Designing an antibody Fv against a GIY-YIG nuclease family protein

The target is a GIY-YIG nuclease family protein from Alkalimarinus, or possibly one domain of it. Nothing here is measured in the laboratory: all structures and binding effects are computational predictions.

Target sequence: MSESSSSSWWVYLILTESELIYTGIAKDTERRFQEHLATYEGRGTKGAKFFRGHKPLNIIYQEAAQNRSEATRRELMIKKLPRDKKWALANMAEPDSTDVITKAQ

Starting design: VH: EVQLVESGGGLVQPGGSLRLSCAASGFTISDYFMHWVRKAPGKGLEWVARILASASYTRYADSVKGRFTISADTSKNTAYLQMNSLRAEDTAVYYCSRDQNRSGPYLAYWGQGTLVTVSS VL: DIQMTQSPSSLSASVGDRVTITCRASQDIESLLAWYQEKPGKAPKLLIYSADTLQSGVPSRFSGSRSGTDFTLTISSLQPEDFATYYCQQGYDTPLTFGQGTKVEIK

The predicted pose of the binder on its target:
Amino acid sequence: MSESSSSSWWVYLILTESELIYTGIAKDTERRFQEHLATYEGRGTKGAKFFRGHKPLNIIYQEAAQNRSEATRRELMIKKLPRDKKWALANMAEPDSTDVITKAQ
Amino acid sequence: EVQLVESGGGLVQPGGSLRLSCAASGFTISDYFMHWVRKAPGKGLEWVARILASASYTRYADSVKGRFTISADTSKNTAYLQMNSLRAEDTAVYYCSRDQNRSGPYLAYWGQGTLVTVSS
Amino acid sequence: DIQMTQSPSSLSASVGDRVTITCRASQDIESLLAWYQEKPGKAPKLLIYSADTLQSGVPSRFSGSRSGTDFTLTISSLQPEDFATYYCQQGYDTPLTFGQGTKVEIK
């Protein structure tokens, strides 16, 4: 049986210390978060340039997509949302998802 | 079931100190914004402070900045409000609250409050 | 700091009345506004978030709306259990700030 989590793409939202919400895609959202954090801290260059000036706090939302193309389409739709609608999306998610837990390092 | 239980309130003289505790159950405290909100006699609600412990992130109201410190002990799943240099205007019921869903701005869960009286 | 100005400070109404409470933000806060109900001796209760979204378990007689920086809480048919003080709160930026409250009393 294939493991769906190892082949899944995710669309995710990250809240920053400056109260902005970043939209991205990844296969492993926790690893991607750590790359963004390292970029903010000057310990790496793998994270998005956005995080050179904005401290990532946590992942506030993620949704699975079947493949990268679907994730990219969904990412673009979500990116166009104003910040309050991105927050509304996060607040409508099931509150009990342990897969969205963010670790700071 | 999410529960928040405040403790540590009491009577204290002006200039004194007091530490409030907010014991949490039903969730991991470091994963959510935790807040302190107070209600002084005859006044409305006033936000005091918040913490996201997993990110070492804190913010304070101007009225308490430099005097109060919010913190969390993840091993005890407990948030704290250390209150120093207390003044009469700090007299209030203090509530601990958790945000709705890790996103920040809406205070969905509340404790029952603990009374702090600052009086000479 | 973002100031939230509520009106009225208090009102009296009868059971069954339509009640409207307004809140004005001192700057654009998008839809990042919540409404809370506070009863004596009890903790506040979140009623509405994102300006117009009803919190789970809150009766459908409560609703919220936004027009620019003006926000409205409406109780379509006031019930005896709706005696309370109501607060708006902006979540756009820290410090988070509340309106001064509106006390709803039954005639």

Numbering runs sequentially along each chain, without an antibody numbering scheme. Binder residues are labelled heavy or light, and all others are the target's.

In the starting design, heavy CDR-H1 and CDR-H2 lie against target strands. Heavy Phe33 rests on Leu15, heavy Leu52, Ala55 and Tyr57 gather around Leu57, and heavy Arg50 and Arg59 form salt bridges with Glu19 and Glu17, respectively. CDR-H3 reaches from Asn58 to the helical residues Trp87 and Asn91, while the light chain meets Arg83 and Asp84. Each round mutates the parent sequence, meaning the best design so far.

1. Q: Does isoleucine in place of heavy Ser103, with glycine in place of light Ser31, reduce predicted binding? A: Yes, greatly, and the parent stays. Heavy Ser103 in CDR-H3 lies against Trp87 and hydrogen-bonds to Asn91, while light Ser31 in CDR-L1 hydrogen-bonds to Asp84. The variant cannot be placed reliably on the target. Both mutations remove a hydroxyl, which may explain the loss, but their effects cannot be separated.

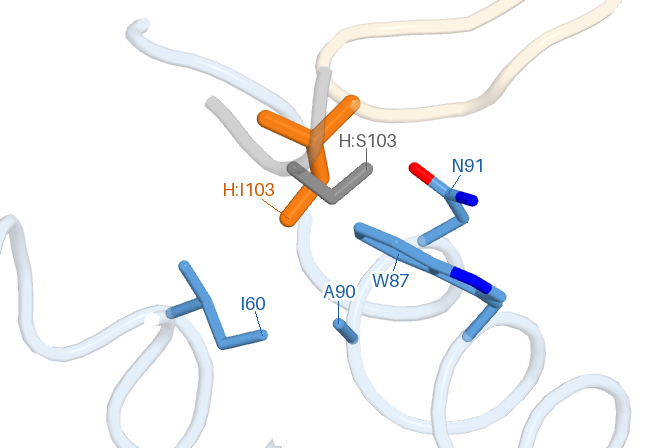
Isoleucine in place of heavy Ser103 near Trp87 and Asn91, with the old side chain gray, the new one orange and target residues blue. In every panel, a dashed line is a polar contact in that particular model; the text counts only contacts that most of the models share.

2. Q: Does glycine in place of light Asp93 hurt or help predicted binding? A: It helps, and light Gly93 is carried forward. This CDR-L3 position only grazes Glu19, before and after. Removing a negative charge near a glutamate may relieve repulsion, though no new contact accounts for the gain.

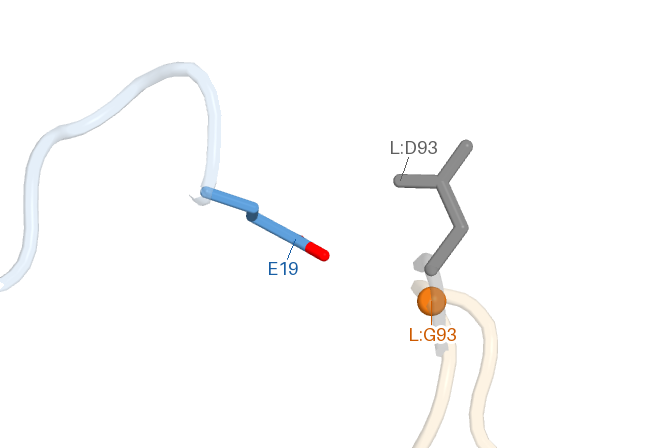
Glycine in place of light Asp93, beside Glu19.

3. Q: Does predicted binding rise with arginine in place of heavy Gln100 and serine in place of heavy Arg102? A: No, it falls, and neither is kept. In CDR-H3, heavy Gln100 rests on Asn91, whereas the arginine hydrogen-bonds to the backbone of Asn91 and Ala93 and lies against Pro95. Heavy Ser102 retains the backbone hydrogen bond to Asn58. Heavy Arg98 gains a salt bridge to Asp96, but light Leu32 leaves Asp84. Added contacts evidently do not guarantee a better design.

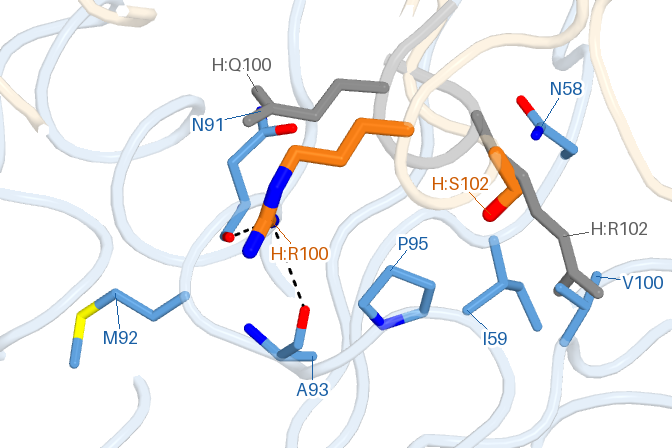
Arginine in place of heavy Gln100 and serine in place of heavy Arg102, with Asn58, Asn91, Ala93 and Pro95.

4. Q: With leucine in place of heavy Arg50 and phenylalanine in place of heavy Leu52, where does predicted binding land relative to the parent sequence? A: Far below it, so both are dropped. In CDR-H2, heavy Arg50 pairs with Glu19 and heavy Leu52 fits against Leu57 and Asn58. No dependable binding geometry emerges for the variant. Leucine cannot form the salt bridge, and the larger ring may crowd the strand; either could be responsible.

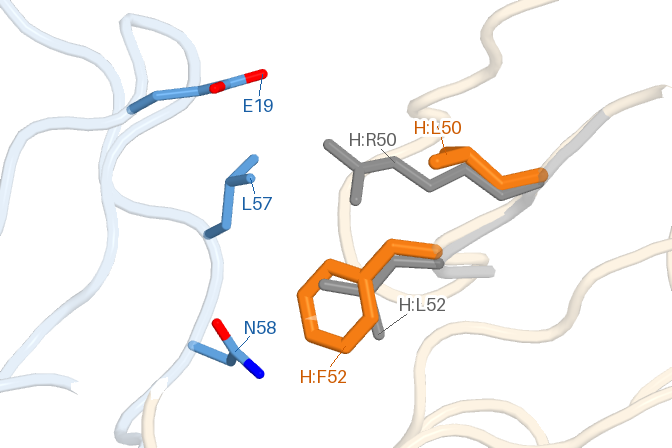
Leucine in place of heavy Arg50 and phenylalanine in place of heavy Leu52, overlaid on the parent's pose near Glu19, Leu57 and Asn58.

5. Q: Does glutamine in place of heavy Asp31, with alanine in place of light Glu30, reduce predicted binding? A: Yes, sharply, and the parent stands. Heavy Asp31 in CDR-H1 hardly reaches Asn58. Light Glu30 in CDR-L1 forms a salt bridge with Arg83 and hydrogen-bonds to the backbone of Asp84, despite that residue's like charge. The variant's placement is uncertain. Losing the glutamate is the likelier cause, though it is not tested alone.

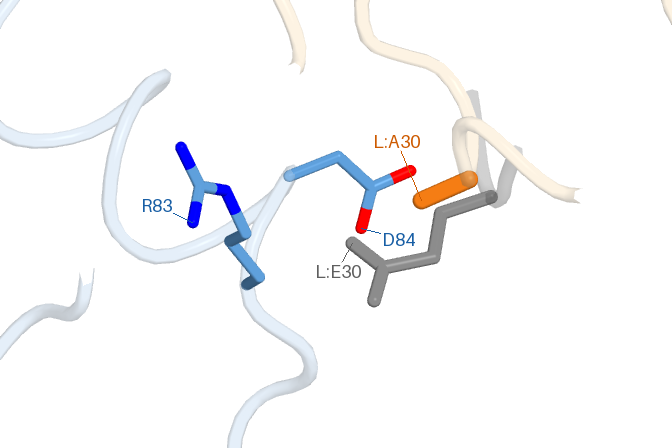
Alanine in place of light Glu30, with Arg83 and Asp84.

6. Q: Is predicted binding hurt or helped by glutamate in place of heavy Gln100 and serine in place of light Gly93? A: It is hurt, and both are discarded. The glutamate loses heavy Gln100's contact with Asn91 and finds no stable partner, while light Ser93 skims Glu19 as glycine does. An acid may be poorly suited near the target's Glu94 and Asp96, but the serine could also contribute.

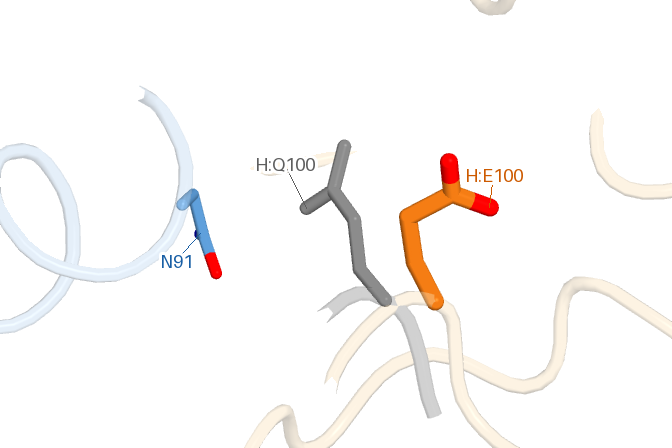
Glutamate in place of heavy Gln100, near Asn91.

7. Q: Does predicted binding rise with glutamate in place of both heavy Tyr106 and light Ser31? A: No, it falls steeply, leaving the parent unchanged. Heavy Tyr106 in CDR-H3 lies against Asn91, and light Ser31 hydrogen-bonds to Asp84. The variant has no trustworthy modelled position. It gives up an aromatic surface and puts a negative charge where Asp84 would meet it, and both plausibly cost something.

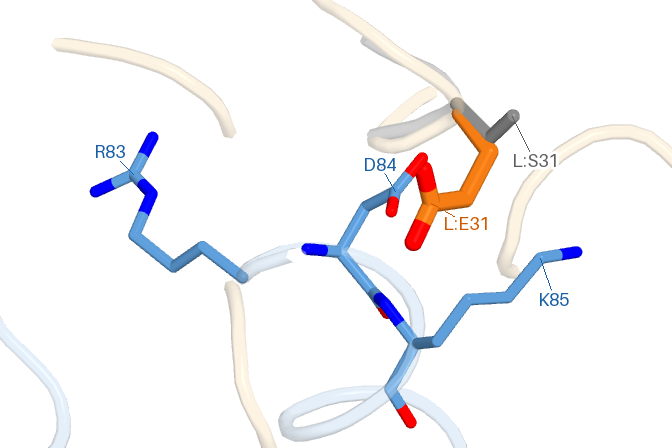
Glutamate in place of light Ser31, overlaid on the parent's pose near Arg83, Asp84 and Lys85.

8. Q: Where does valine in place of heavy Phe33 leave predicted binding relative to the parent sequence? A: Far below it, so phenylalanine stays. The CDR-H1 ring makes a hydrophobic contact with Leu15, and with valine the complex cannot be modelled convincingly. Valine is also nonpolar, but its short, branched side chain probably fills this space poorly.

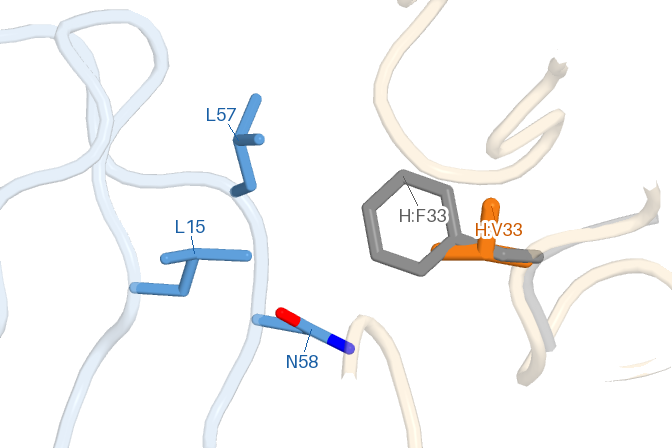
Valine in place of heavy Phe33, with Leu15, Leu57 and Asn58.

9. Q: Does serine in place of heavy Arg102, on its own, reduce predicted binding? A: Yes, severely, and it is not kept. Heavy Arg102 hydrogen-bonds to Asn58 through its backbone, which serine could also do, so the contacts do not explain why the variant lacks a reliable placement. Round 3 loses less with heavy Arg100 also present, suggesting that the surrounding loop or its charge matters.

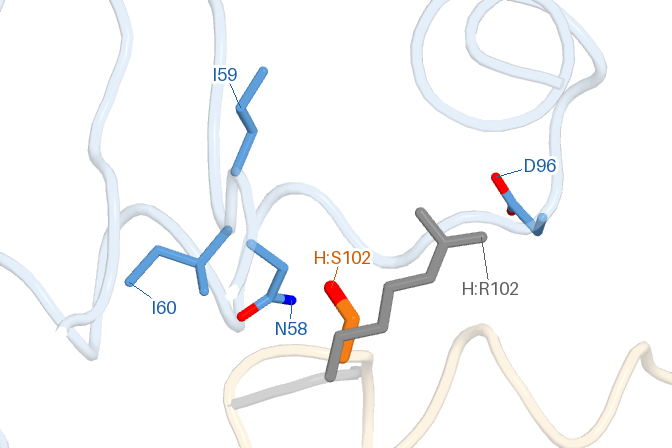
Serine in place of heavy Arg102, with Asn58, Ile59, Ile60 and Asp96.

10. Q: Do arginine in place of heavy Gln100 and leucine in place of heavy Ala108 hurt or help predicted binding? A: They help, and both join the parent sequence. Where glutamine simply rests on Asn91, heavy Arg100 hydrogen-bonds to its side chain and backbone and reaches Pro95. Heavy Ala108 has no lasting contact, but leucine meets Pro95, whose ring suits a nonpolar partner. Heavy Arg98 and Tyr109 also engage Asp96. CDR-H3 seems to gain by extending onto this target loop, with the credit belonging to the pair.

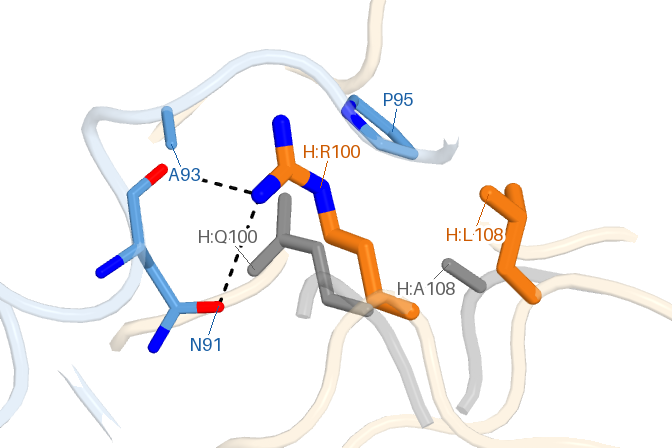
Arginine in place of heavy Gln100 and leucine in place of heavy Ala108, with Asn91, Ala93 and Pro95.

11. Q: Does predicted binding rise with serine in place of heavy Arg102 and histidine in place of light Tyr92? A: Yes, it rises, and both are carried forward. Heavy Ser102 preserves the backbone bond to Asn58. In CDR-L3, light Tyr92 leans on Arg83 in the parent, whereas histidine hydrogen-bonds to it through backbone and side chain. Heavy Arg100 gains a salt bridge to Glu94, light Ser56 hydrogen-bonds to Glu94, and heavy Ser103 adds a backbone bond to Trp87, though light Glu30 loses its bond to Asp84's backbone. Given rounds 3 and 9, the serine's effect appears to depend on the accompanying mutations.

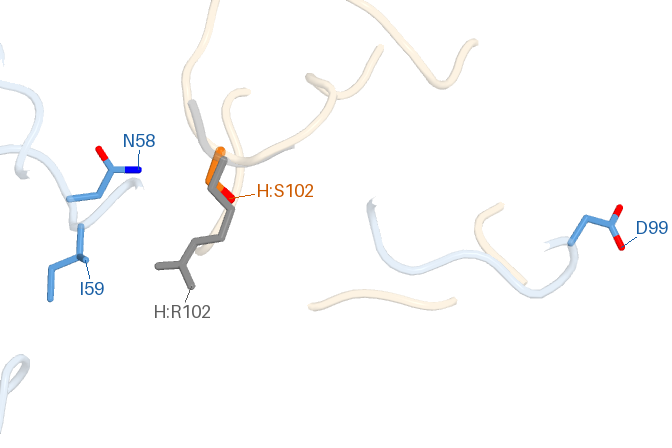
Serine in place of heavy Arg102, with Asn58, Ile59 and Asp99.

12. Q: With methionine in place of heavy Phe33 and threonine in place of heavy Asn101, how does predicted binding compare with the parent sequence? A: It is about on par, and the parent is retained. Methionine loses the Leu15 contact. Threonine still touches Asn91 but lacks asparagine's hydrogen bond to the Ala93 backbone. CDR-H3 trades some bonds for others to Asn58 and Asn91, and heavy Arg59 parts from Glu17. The gains may offset the losses. Contact with Leu15 is apparently dispensable here, so valine's trouble in round 8 may reflect its shape or the earlier parent.

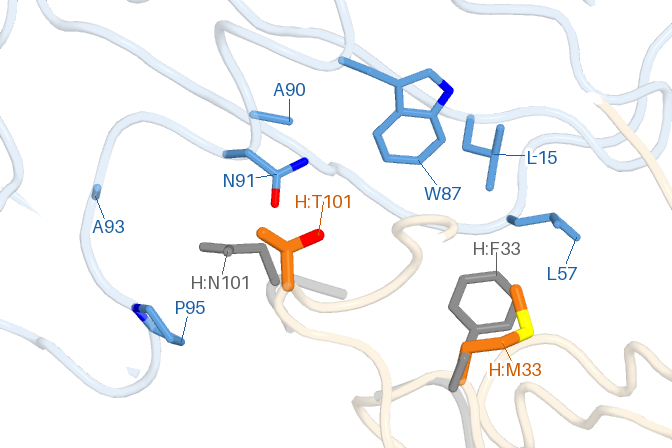
Methionine in place of heavy Phe33 and threonine in place of heavy Asn101, with Leu15, Asn91 and Ala93.

13. Q: Does threonine in place of light Tyr49, with leucine in place of light Ser56, reduce predicted binding? A: No, it roughly holds, and the parent stays. The framework tyrosine's contact with Asn91 disappears, and in CDR-L2 leucine lies against Glu94 where serine makes a hydrogen bond. Light Glu30 also stops pressing against Arg83. This edge of the interface seems tolerant, unless the mutations cancel.

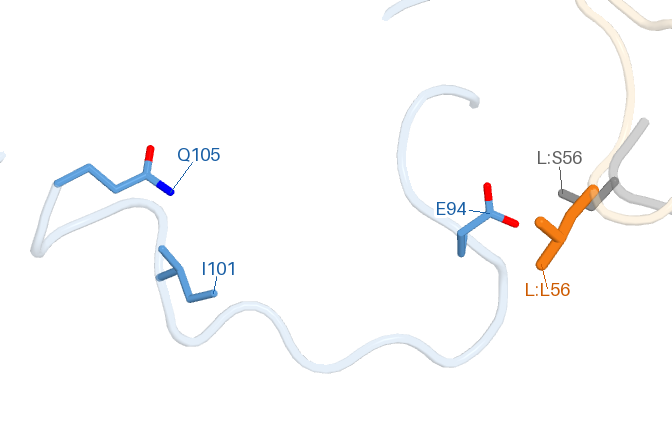
Leucine in place of light Ser56, with Glu94, Ile101 and Gln105.

14. Q: Does serine in place of heavy Ala55 hurt or help predicted binding? A: It hurts, so alanine remains. Both residues at this CDR-H2 position hydrogen-bond to Lys55 through the backbone and touch Leu57. Farther away, heavy Ser103 loses its backbone bond to Trp87 and light Leu32 leaves Asp84. A hydroxyl may be a poorer neighbor for leucine, but the local contacts alone do not explain the loss.

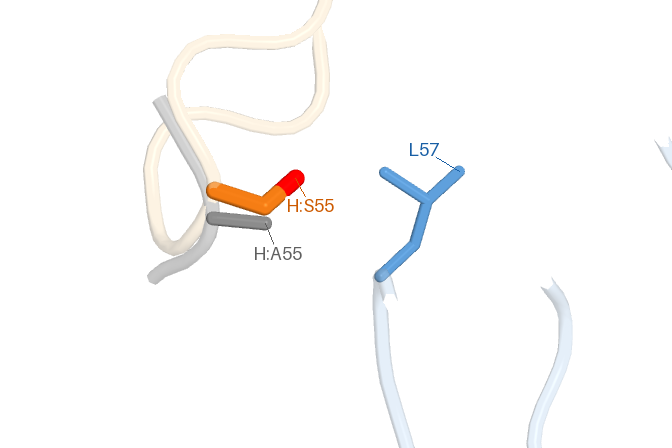
Serine in place of heavy Ala55, beside Leu57.

15. Q: Does predicted binding rise with histidine in place of heavy Tyr32 and tyrosine in place of heavy Ser103? A: No, it falls a long way, and neither is adopted. Heavy Tyr32 in CDR-H1 only brushes Asp96, and histidine makes no consistent contact. Heavy Tyr103 lies against Ile59, Ile60 and Trp87 but gives up serine's hydrogen bonds to Trp87 and Asn91. Light Ser56 also loses its bond to Glu94. As in round 1, bulk at heavy position 103 seems a poor trade, though neither round isolates it.

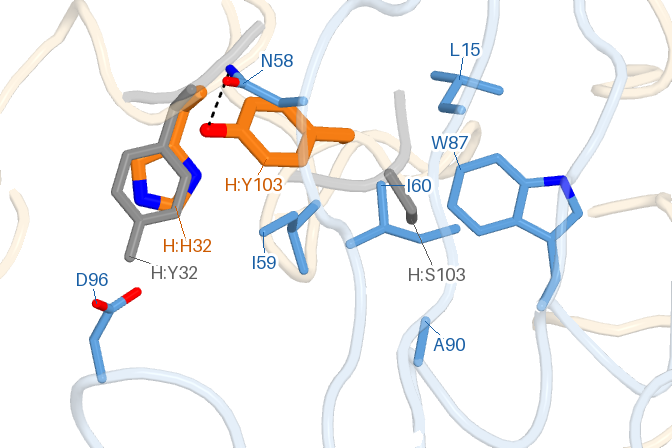
Histidine in place of heavy Tyr32 and tyrosine in place of heavy Ser103, with Ile59, Ile60, Trp87 and Asp96.

16. Q: With histidine in place of light Ser31 and phenylalanine in place of light His92, where does predicted binding land relative to the parent sequence? A: Far below it, so the parent stands. Light Ser31 and His92 hydrogen-bond to Asp84 and Arg83, respectively, and the variant has no credible placement. Histidine may be too large for the serine's site, and phenylalanine's ring lacks histidine's hydrogen-bonding nitrogens.

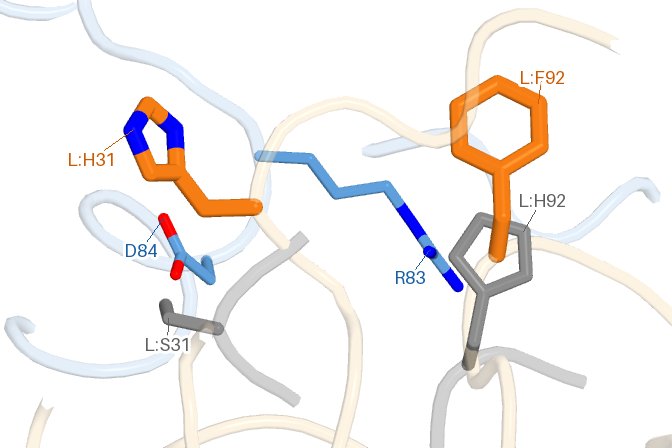
Histidine in place of light Ser31 and phenylalanine in place of light His92, with Arg83 and Asp84.

The best design comes from round 11 and carries heavy Arg100, Ser102 and Leu108 with light His92 and Gly93. Its interface is modelled with confidence, and its predicted binding is far better than the starting design's.

Final design: VH: EVQLVESGGGLVQPGGSLRLSCAASGFTISDYFMHWVRKAPGKGLEWVARILASASYTRYADSVKGRFTISADTSKNTAYLQMNSLRAEDTAVYYCSRDRNSSGPYLLYWGQGTLVTVSS VL: DIQMTQSPSSLSASVGDRVTITCRASQDIESLLAWYQEKPGKAPKLLIYSADTLQSGVPSRFSGSRSGTDFTLTISSLQPEDFATYYCQQGHGTPLTFGQGTKVEIK

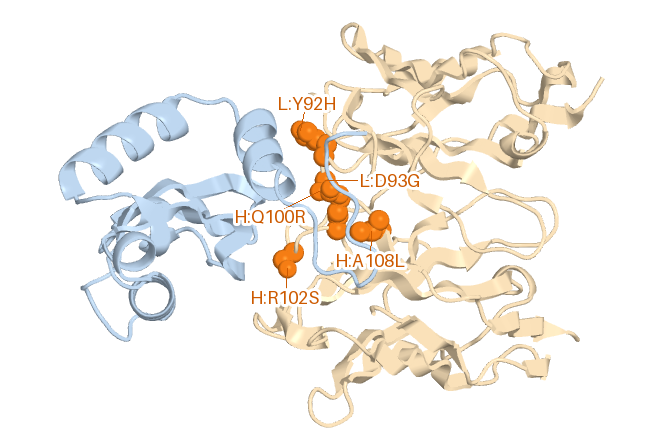
The whole final complex, with the target pale blue, the binder pale orange and side chains that differ from the start as orange spheres.

On the target's strands, the predictions favor nonpolar side chains at heavy 52 and 55 against Leu57, a long or aromatic one at heavy 33, and arginine at heavy 50 facing Glu19. Along the helical surface, they favor serines at heavy 103 and light 31 for hydrogen bonds to Trp87, Asn91 and Asp84, with heavy Tyr106 on Asn91 and light Glu30 and His92 at Arg83. At the Glu94 and Pro95 loop, they favor heavy Arg100 together with Leu108. Much of this rests on paired mutations, so individual contributions remain uncertain.

The predictions disfavor acids at heavy 100 and light 31 or 93, bulky replacements for the serines at heavy 103 and light 31, valine at heavy 33 and serine at heavy 55. They support heavy Ser102 only alongside the other final mutations.